A nanobody against a Mesorhizobium plasmid stabilization protein

The surface that the nanobody covers on this plasmid stabilization protein from Mesorhizobium is mostly helical, with a short stretch of strand alongside. It mixes acidic and basic side chains with exposed hydrophobic ones.

The target sequence is: MSYRVFFSRSAEEDFLSIIDFIAADNPARAFSFVDDLQRRVVELLAAFPKSGRSYGSFRYTVFGNYVVAYDIDETSKAVYVLLVSEGHRLWREVLDGRT

The starting binder is: QVQLQESGGGLVQAGGSLRLSCAASGRTDELRTMGWFRQAPGKEREFVATINLTLGRTYYTDSVKGRFTISRDNAKNTVYLQMNSLKPDDTAVYYCAARKFVSAGLMLESSVDYWGQGTQVTVSS

Residues are numbered sequentially along each chain, without an antibody numbering scheme. Each round makes one swap in the binder and compares it with the best design so far. All structures and outcomes are computed, and none has been confirmed by experiment.

In round 1, the model estimates that p.Phe101Gln, in CDR3, diminishes binding. Phe101 rests against the target's Gln38 and Val42, whereas the glutamine variant cannot be placed reliably. A flexible, polar amide is probably a poor substitute for a ring that covers valine.

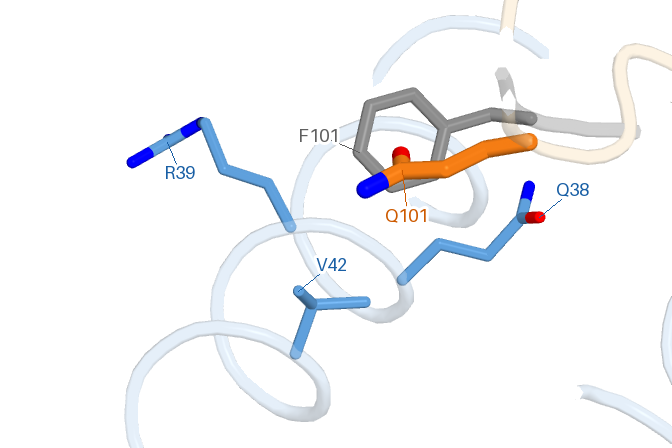
Close-up of p.Phe101Gln by the target's Gln38, Arg39 and Val42, with the old side chain gray, the new one orange and target residues blue. Throughout, dashed lines are the polar contacts of just the one model drawn; a bond that most other predictions lack is treated as absent in the text.

In round 2, the p.Phe101Tyr mutant should bind less avidly than the starting design. Tyrosine keeps the ring and adds only a hydroxyl, yet its pose is also uncertain. Both swaps add polarity, which suggests that this spot prefers a purely nonpolar side chain.

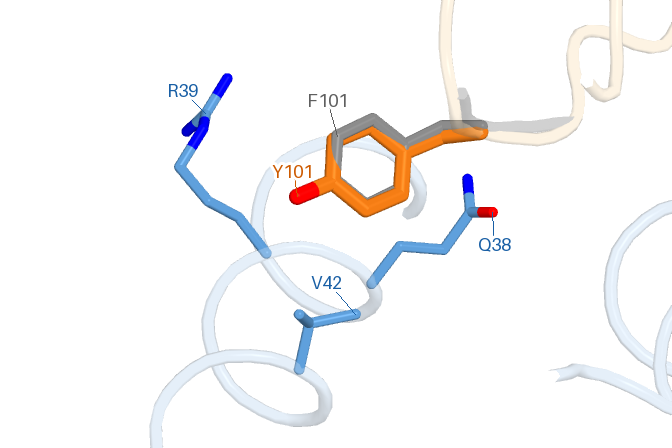
Close-up of p.Phe101Tyr with the target's Gln38, Arg39 and Val42.

Round 3 changes CDR3 by p.Ser103Tyr, and the predicted consequence is impaired binding. Ser103 only grazes the target's Leu16, and no dependable pose emerges with tyrosine. There may be too little room for a large ring here.

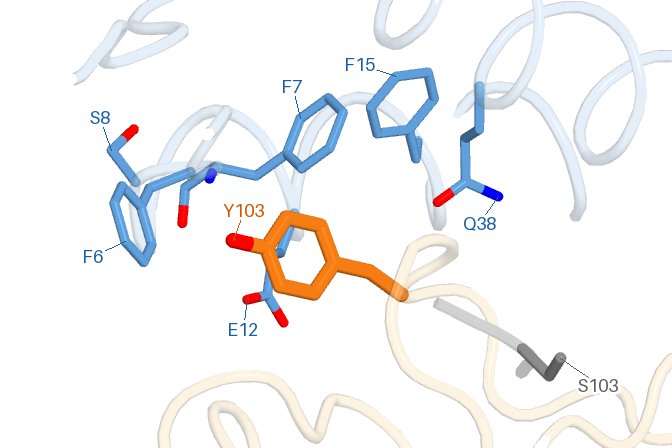
Close-up of p.Ser103Tyr laid onto the earlier design's pose, with the target's Phe7, Glu12, Phe15 and Gln38.

In round 4, the model estimates that p.Leu55Met, in CDR2, weakens binding. Leu55 lies along a target helix against Arg9, Glu12, Glu13 and Leu16, while the methionine variant has no well-defined placement. Methionine is also hydrophobic, so the difference may lie in its unbranched, more flexible chain.

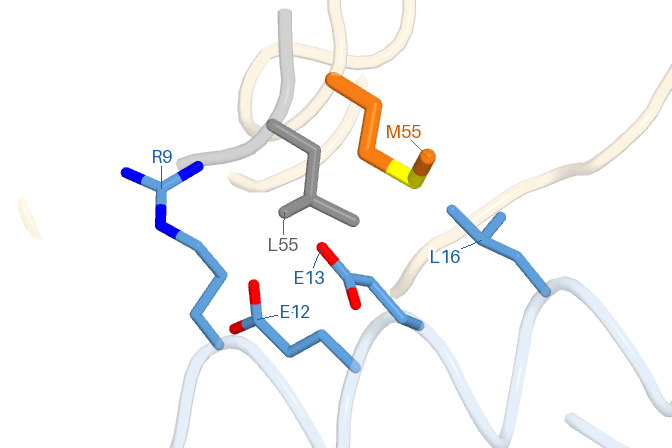
Close-up of p.Leu55Met with the target's Arg9, Glu12, Glu13 and Leu16.

In round 5, the CDR1 mutant p.Arg32Gly should bind less avidly than the starting design. Arg32 forms a salt bridge with the target's Glu12, and with glycine the complex becomes uncertain. Removing the side chain takes away both charge and bulk and may loosen the loop, and this swap cannot separate those effects.

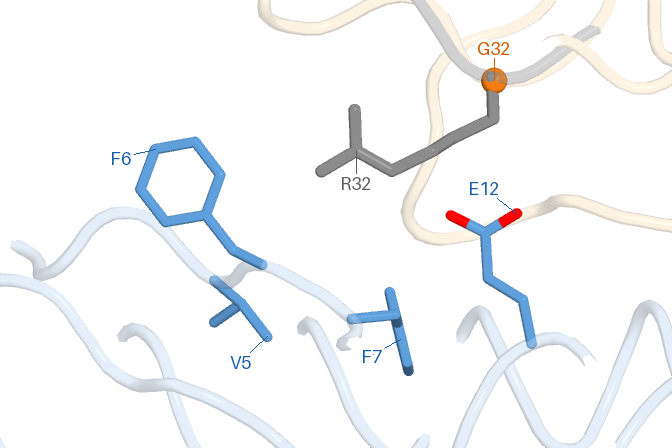
Close-up of p.Arg32Gly laid onto the earlier design's pose, with the target's Phe6, Phe7 and Glu12.

Round 6 changes CDR2 by p.Thr54Asn, and the predicted consequence is enhanced binding. Like threonine, asparagine makes a backbone hydrogen bond with the target's Arg9, and both touches and hydrogen-bonds to its Glu12. Elsewhere, the binder's Glu30 loses its salt bridge to the target's Arg4, Phe101 leaves the target's Val42, and Leu106 leaves its Phe31. These contacts do not explain the gain. Asn54 is carried forward.

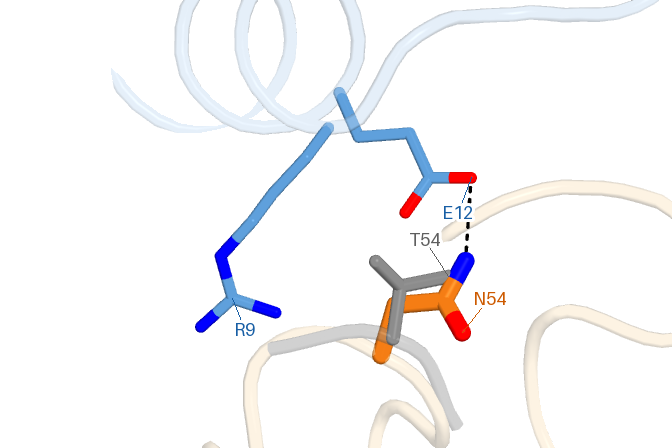
Close-up of p.Thr54Asn with the target's Arg9 and Glu12.

In round 7, the model estimates that p.Ser111Trp, in CDR3, boosts binding. Serine scarcely reaches the target's Phe31 and Arg39, whereas tryptophan lies against its Phe31, Ser32 and Asp35 and hydrogen-bonds to Asp35. The binder's Glu30 and Phe101 also regain the contacts just lost. The broad indole probably suits a patch that offers both an aromatic neighbor and a hydrogen-bond acceptor. Trp111 joins Asn54 in the best design so far.

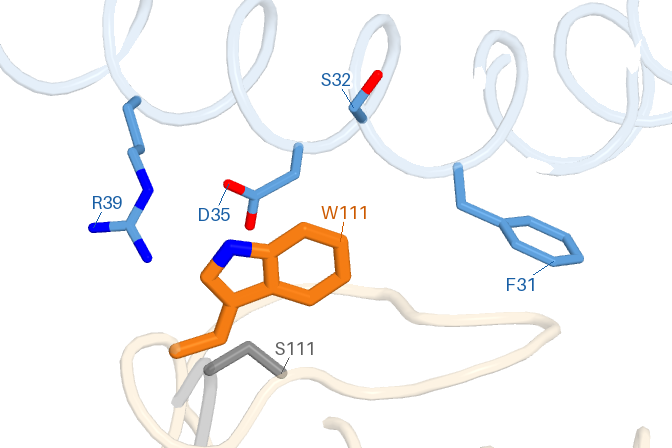
Close-up of p.Ser111Trp with the target's Phe31, Ser32, Asp35 and Arg39.

In round 8, the p.Trp111Tyr mutant should bind about as well as the best design so far. Tyrosine still covers the target's Phe31 and Asp35, but lacks the hydrogen bond and the contact with Ser32. Aromatic coverage therefore seems to matter more than that bond. Trp111 stays.

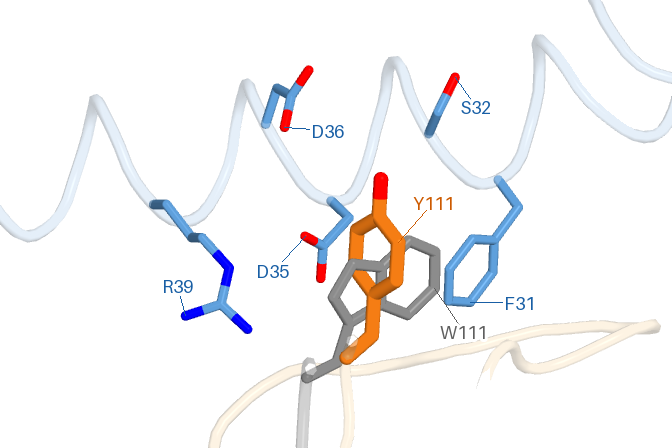
Close-up of p.Trp111Tyr with the target's Phe31, Ser32, Asp35 and Arg39.

Round 9 changes CDR3 by p.Gly105Met, and the predicted consequence is severely impaired binding. Methionine presses against the target's Phe31, which glycine only brushes, but the binder's Glu30 loses its bridge to the target's Arg4 and Trp111 leaves the target's Ser32. The loop may depend on glycine's small size or backbone freedom more than it profits from the added contact.

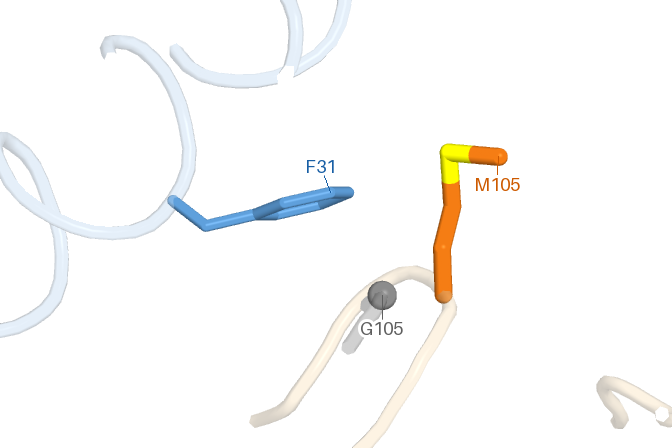
Close-up of p.Gly105Met with the target's Phe31.

In round 10, the model estimates that p.Leu55Ile leaves binding essentially unchanged. Isoleucine keeps leucine's contacts with the target's Glu12, Glu13 and Leu16 but not with Arg9, while the binder's Glu30 settles against the target's Arg4. Another compact, branched hydrophobe apparently serves where methionine does not. Leu55 is retained.

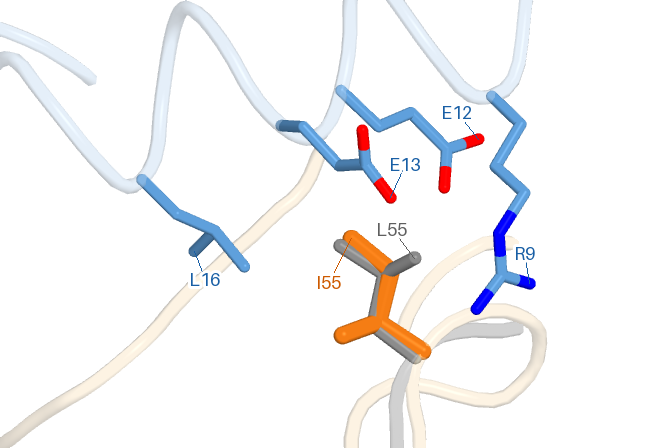
Close-up of p.Leu55Ile with the target's Arg9, Glu12, Glu13 and Leu16.

In round 11, the p.Leu55Phe mutant should bind less avidly than the best design so far. Phenylalanine touches the same target residues as leucine, namely Arg9, Glu12, Glu13 and Leu16, so the contacts alone give no explanation. A flat, larger ring may fit the helix surface less closely.

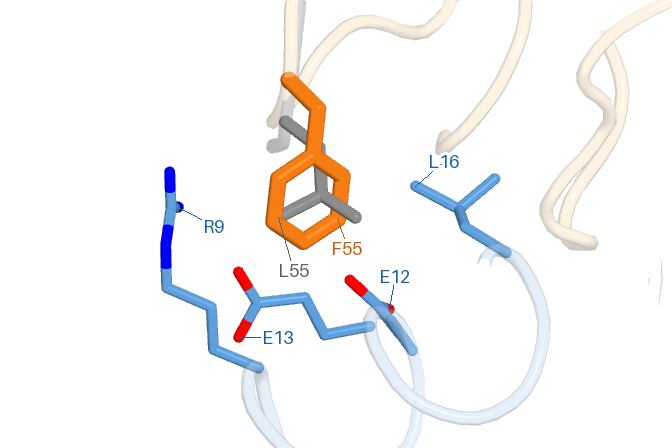
Close-up of p.Leu55Phe with the target's Arg9, Glu12, Glu13 and Leu16.

Round 12 changes CDR2 by p.Arg57Ile, and the predicted consequence is a large loss of binding. Arg57 forms a salt bridge with the target's Asp20, whereas isoleucine makes only glancing contact with its Leu16. The long, positively charged side chain probably anchors this edge of the interface in a way that a short hydrophobe cannot.

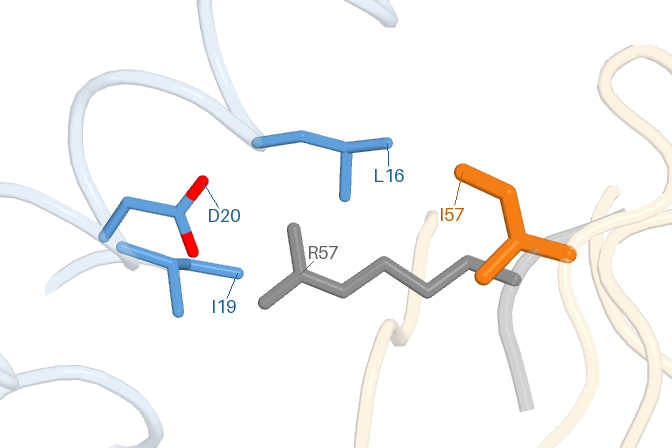
Close-up of p.Arg57Ile with the target's Leu16, Ile19 and Asp20.

In round 13, the model estimates that p.Arg99Lys, in CDR3, diminishes binding. Lysine keeps the salt bridge to the target's Asp35 and avoids arginine's close approach to the like-charged target Arg39, so the loss is not evident from the contacts. Arginine's planar guanidinium may engage the carboxylate better than lysine's amine does.

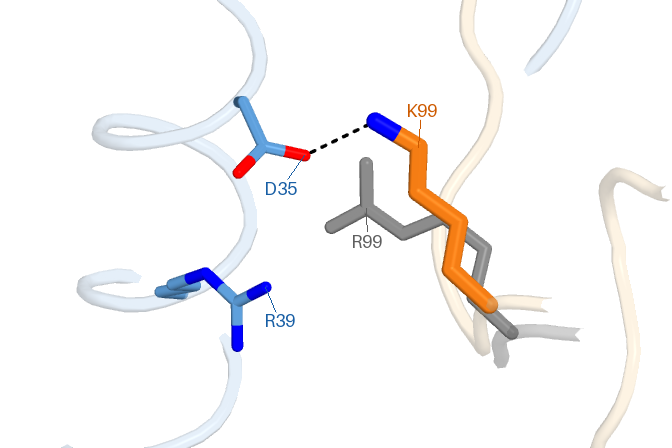
Close-up of p.Arg99Lys with the target's Asp35 and Arg39.

In round 14, the CDR1 mutant p.Arg27Tyr should bind much as the best design so far does. Arg27 sits near the target's Arg4, a potentially repulsive pairing, while tyrosine makes no persistent target contact. The binder's Asp29 also loses its salt bridge to Arg4, which may offset any relief from repulsion. Arg27 remains.

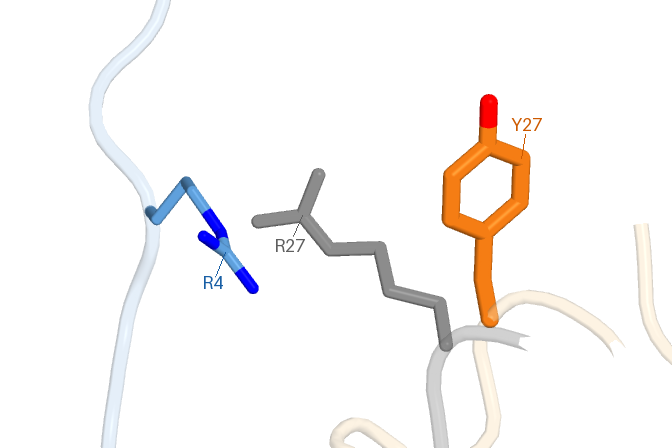
Close-up of p.Arg27Tyr with the target's Arg4.

Round 15 changes CDR2 by p.Leu55Arg, and the predicted consequence is sharply impaired binding. Leucine's contacts along the helix give way to a complex that cannot be modelled with confidence. Although the target's Glu12 and Glu13 might seem to invite a positive charge, its Arg9 and Leu16 are also close. Taken together, the swaps here point to a need for a compact, branched, nonpolar side chain.

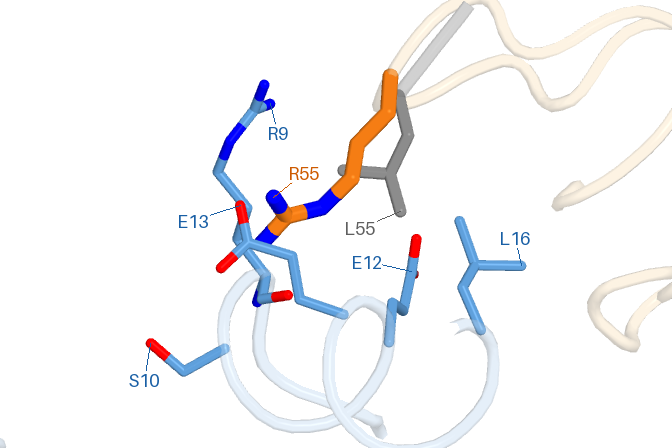
Close-up of p.Leu55Arg laid onto the earlier design's pose, with the target's Arg9, Glu12, Glu13 and Leu16.

In round 16, the model estimates that p.Ala104Ser, in CDR3, weakens binding. Both residues touch the target's Ile19, so the difference is probably chemical. Serine brings a hydroxyl to a hydrophobic surface, where it would give up water without an evident hydrogen-bond partner.

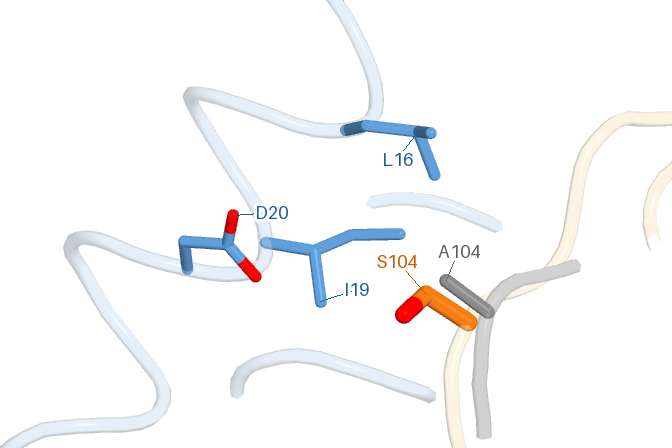
Close-up of p.Ala104Ser with the target's Leu16, Ile19 and Asp20.

In round 17, the p.Arg32Tyr mutant should bind more avidly than the best design so far. Tyrosine gives up the salt bridge to the target's Glu12, but lies against Glu12 and Phe7 and hydrogen-bonds to the backbone of Phe7. The binder's Asn52 gains a hydrogen bond to the target's Glu12, and Val102 now reaches the target's Phe15. Read alongside the glycine swap, this suggests that the position needs a substantial side chain that engages the target, though not a charge. Tyr32 is carried forward.

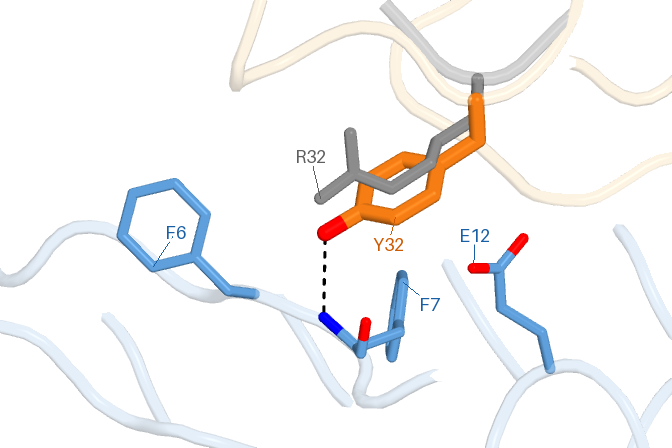
Close-up of p.Arg32Tyr with the target's Phe6, Phe7 and Glu12.

Round 18 changes CDR1 by p.Arg27Thr, and the predicted consequence is a steep drop in binding. In the design carrying Tyr32, Arg27 rests against the target's Arg4 despite their like charges. Threonine makes no lasting target contact, and the binder shifts its pose. Tyrosine is tolerated here in an earlier design without such contact, so bulk may help shape the loop, or Arg27 may matter more once Tyr32 is present.

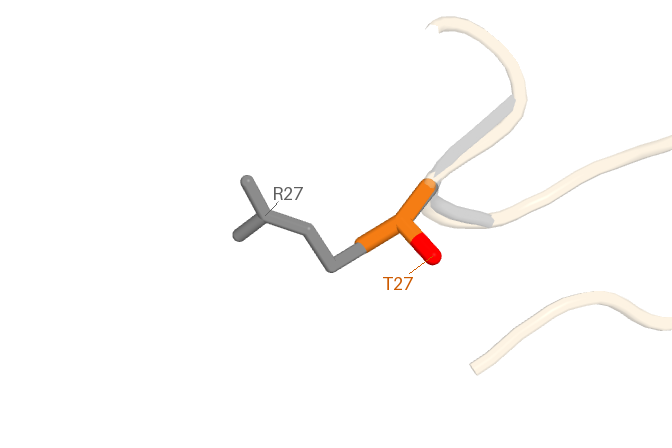
Close-up of p.Arg27Thr with the old binder laid onto the new pose, where no target residue is close enough to be drawn.

The best design overall combines p.Thr54Asn, p.Ser111Trp and p.Arg32Tyr. It is predicted to bind far better than the start, with moderate confidence in its interface. In its modelled complex, Leu106 again touches the target's Phe31, and Trp111 keeps its packing but not its hydrogen bond.

Its sequence is: QVQLQESGGGLVQAGGSLRLSCAASGRTDELYTMGWFRQAPGKEREFVATINLNLGRTYYTDSVKGRFTISRDNAKNTVYLQMNSLKPDDTAVYYCAARKFVSAGLMLESWVDYWGQGTQVTVSS

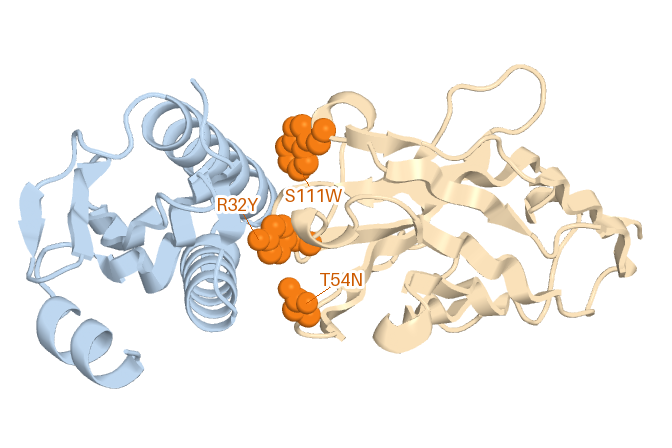
The whole final complex, with the target pale blue, the binder pale orange and the side chains that differ from the start as orange spheres.

The predictions favor a binder with aromatic side chains at three places: tyrosine at 32 against the target's Phe7 and Glu12, phenylalanine at 101 over its Gln38 and Val42, and tryptophan or tyrosine at 111 over its Phe31 and Asp35. Along the helix bearing the target's Glu12, Leu16 and Ile19, they favor asparagine at binder position 54, leucine or isoleucine at 55 and alanine at 104. Arginines at 57 and 99 pair with the target's Asp20 and Asp35. The binder's Asp29, Glu30, Asn52, Val102 and Leu106 also make contacts, but no swap tests them.

The same predictions argue against added polarity at binder positions 101 and 104, bulk at 103 and 105, and long, aromatic or charged side chains at 55. They also disfavor glycine at 32, threonine at 27, isoleucine at 57 and even the conservative lysine at 99. On this surface, modelled binding appears to depend more on the shape and chemistry of each side chain than on simply adding contacts.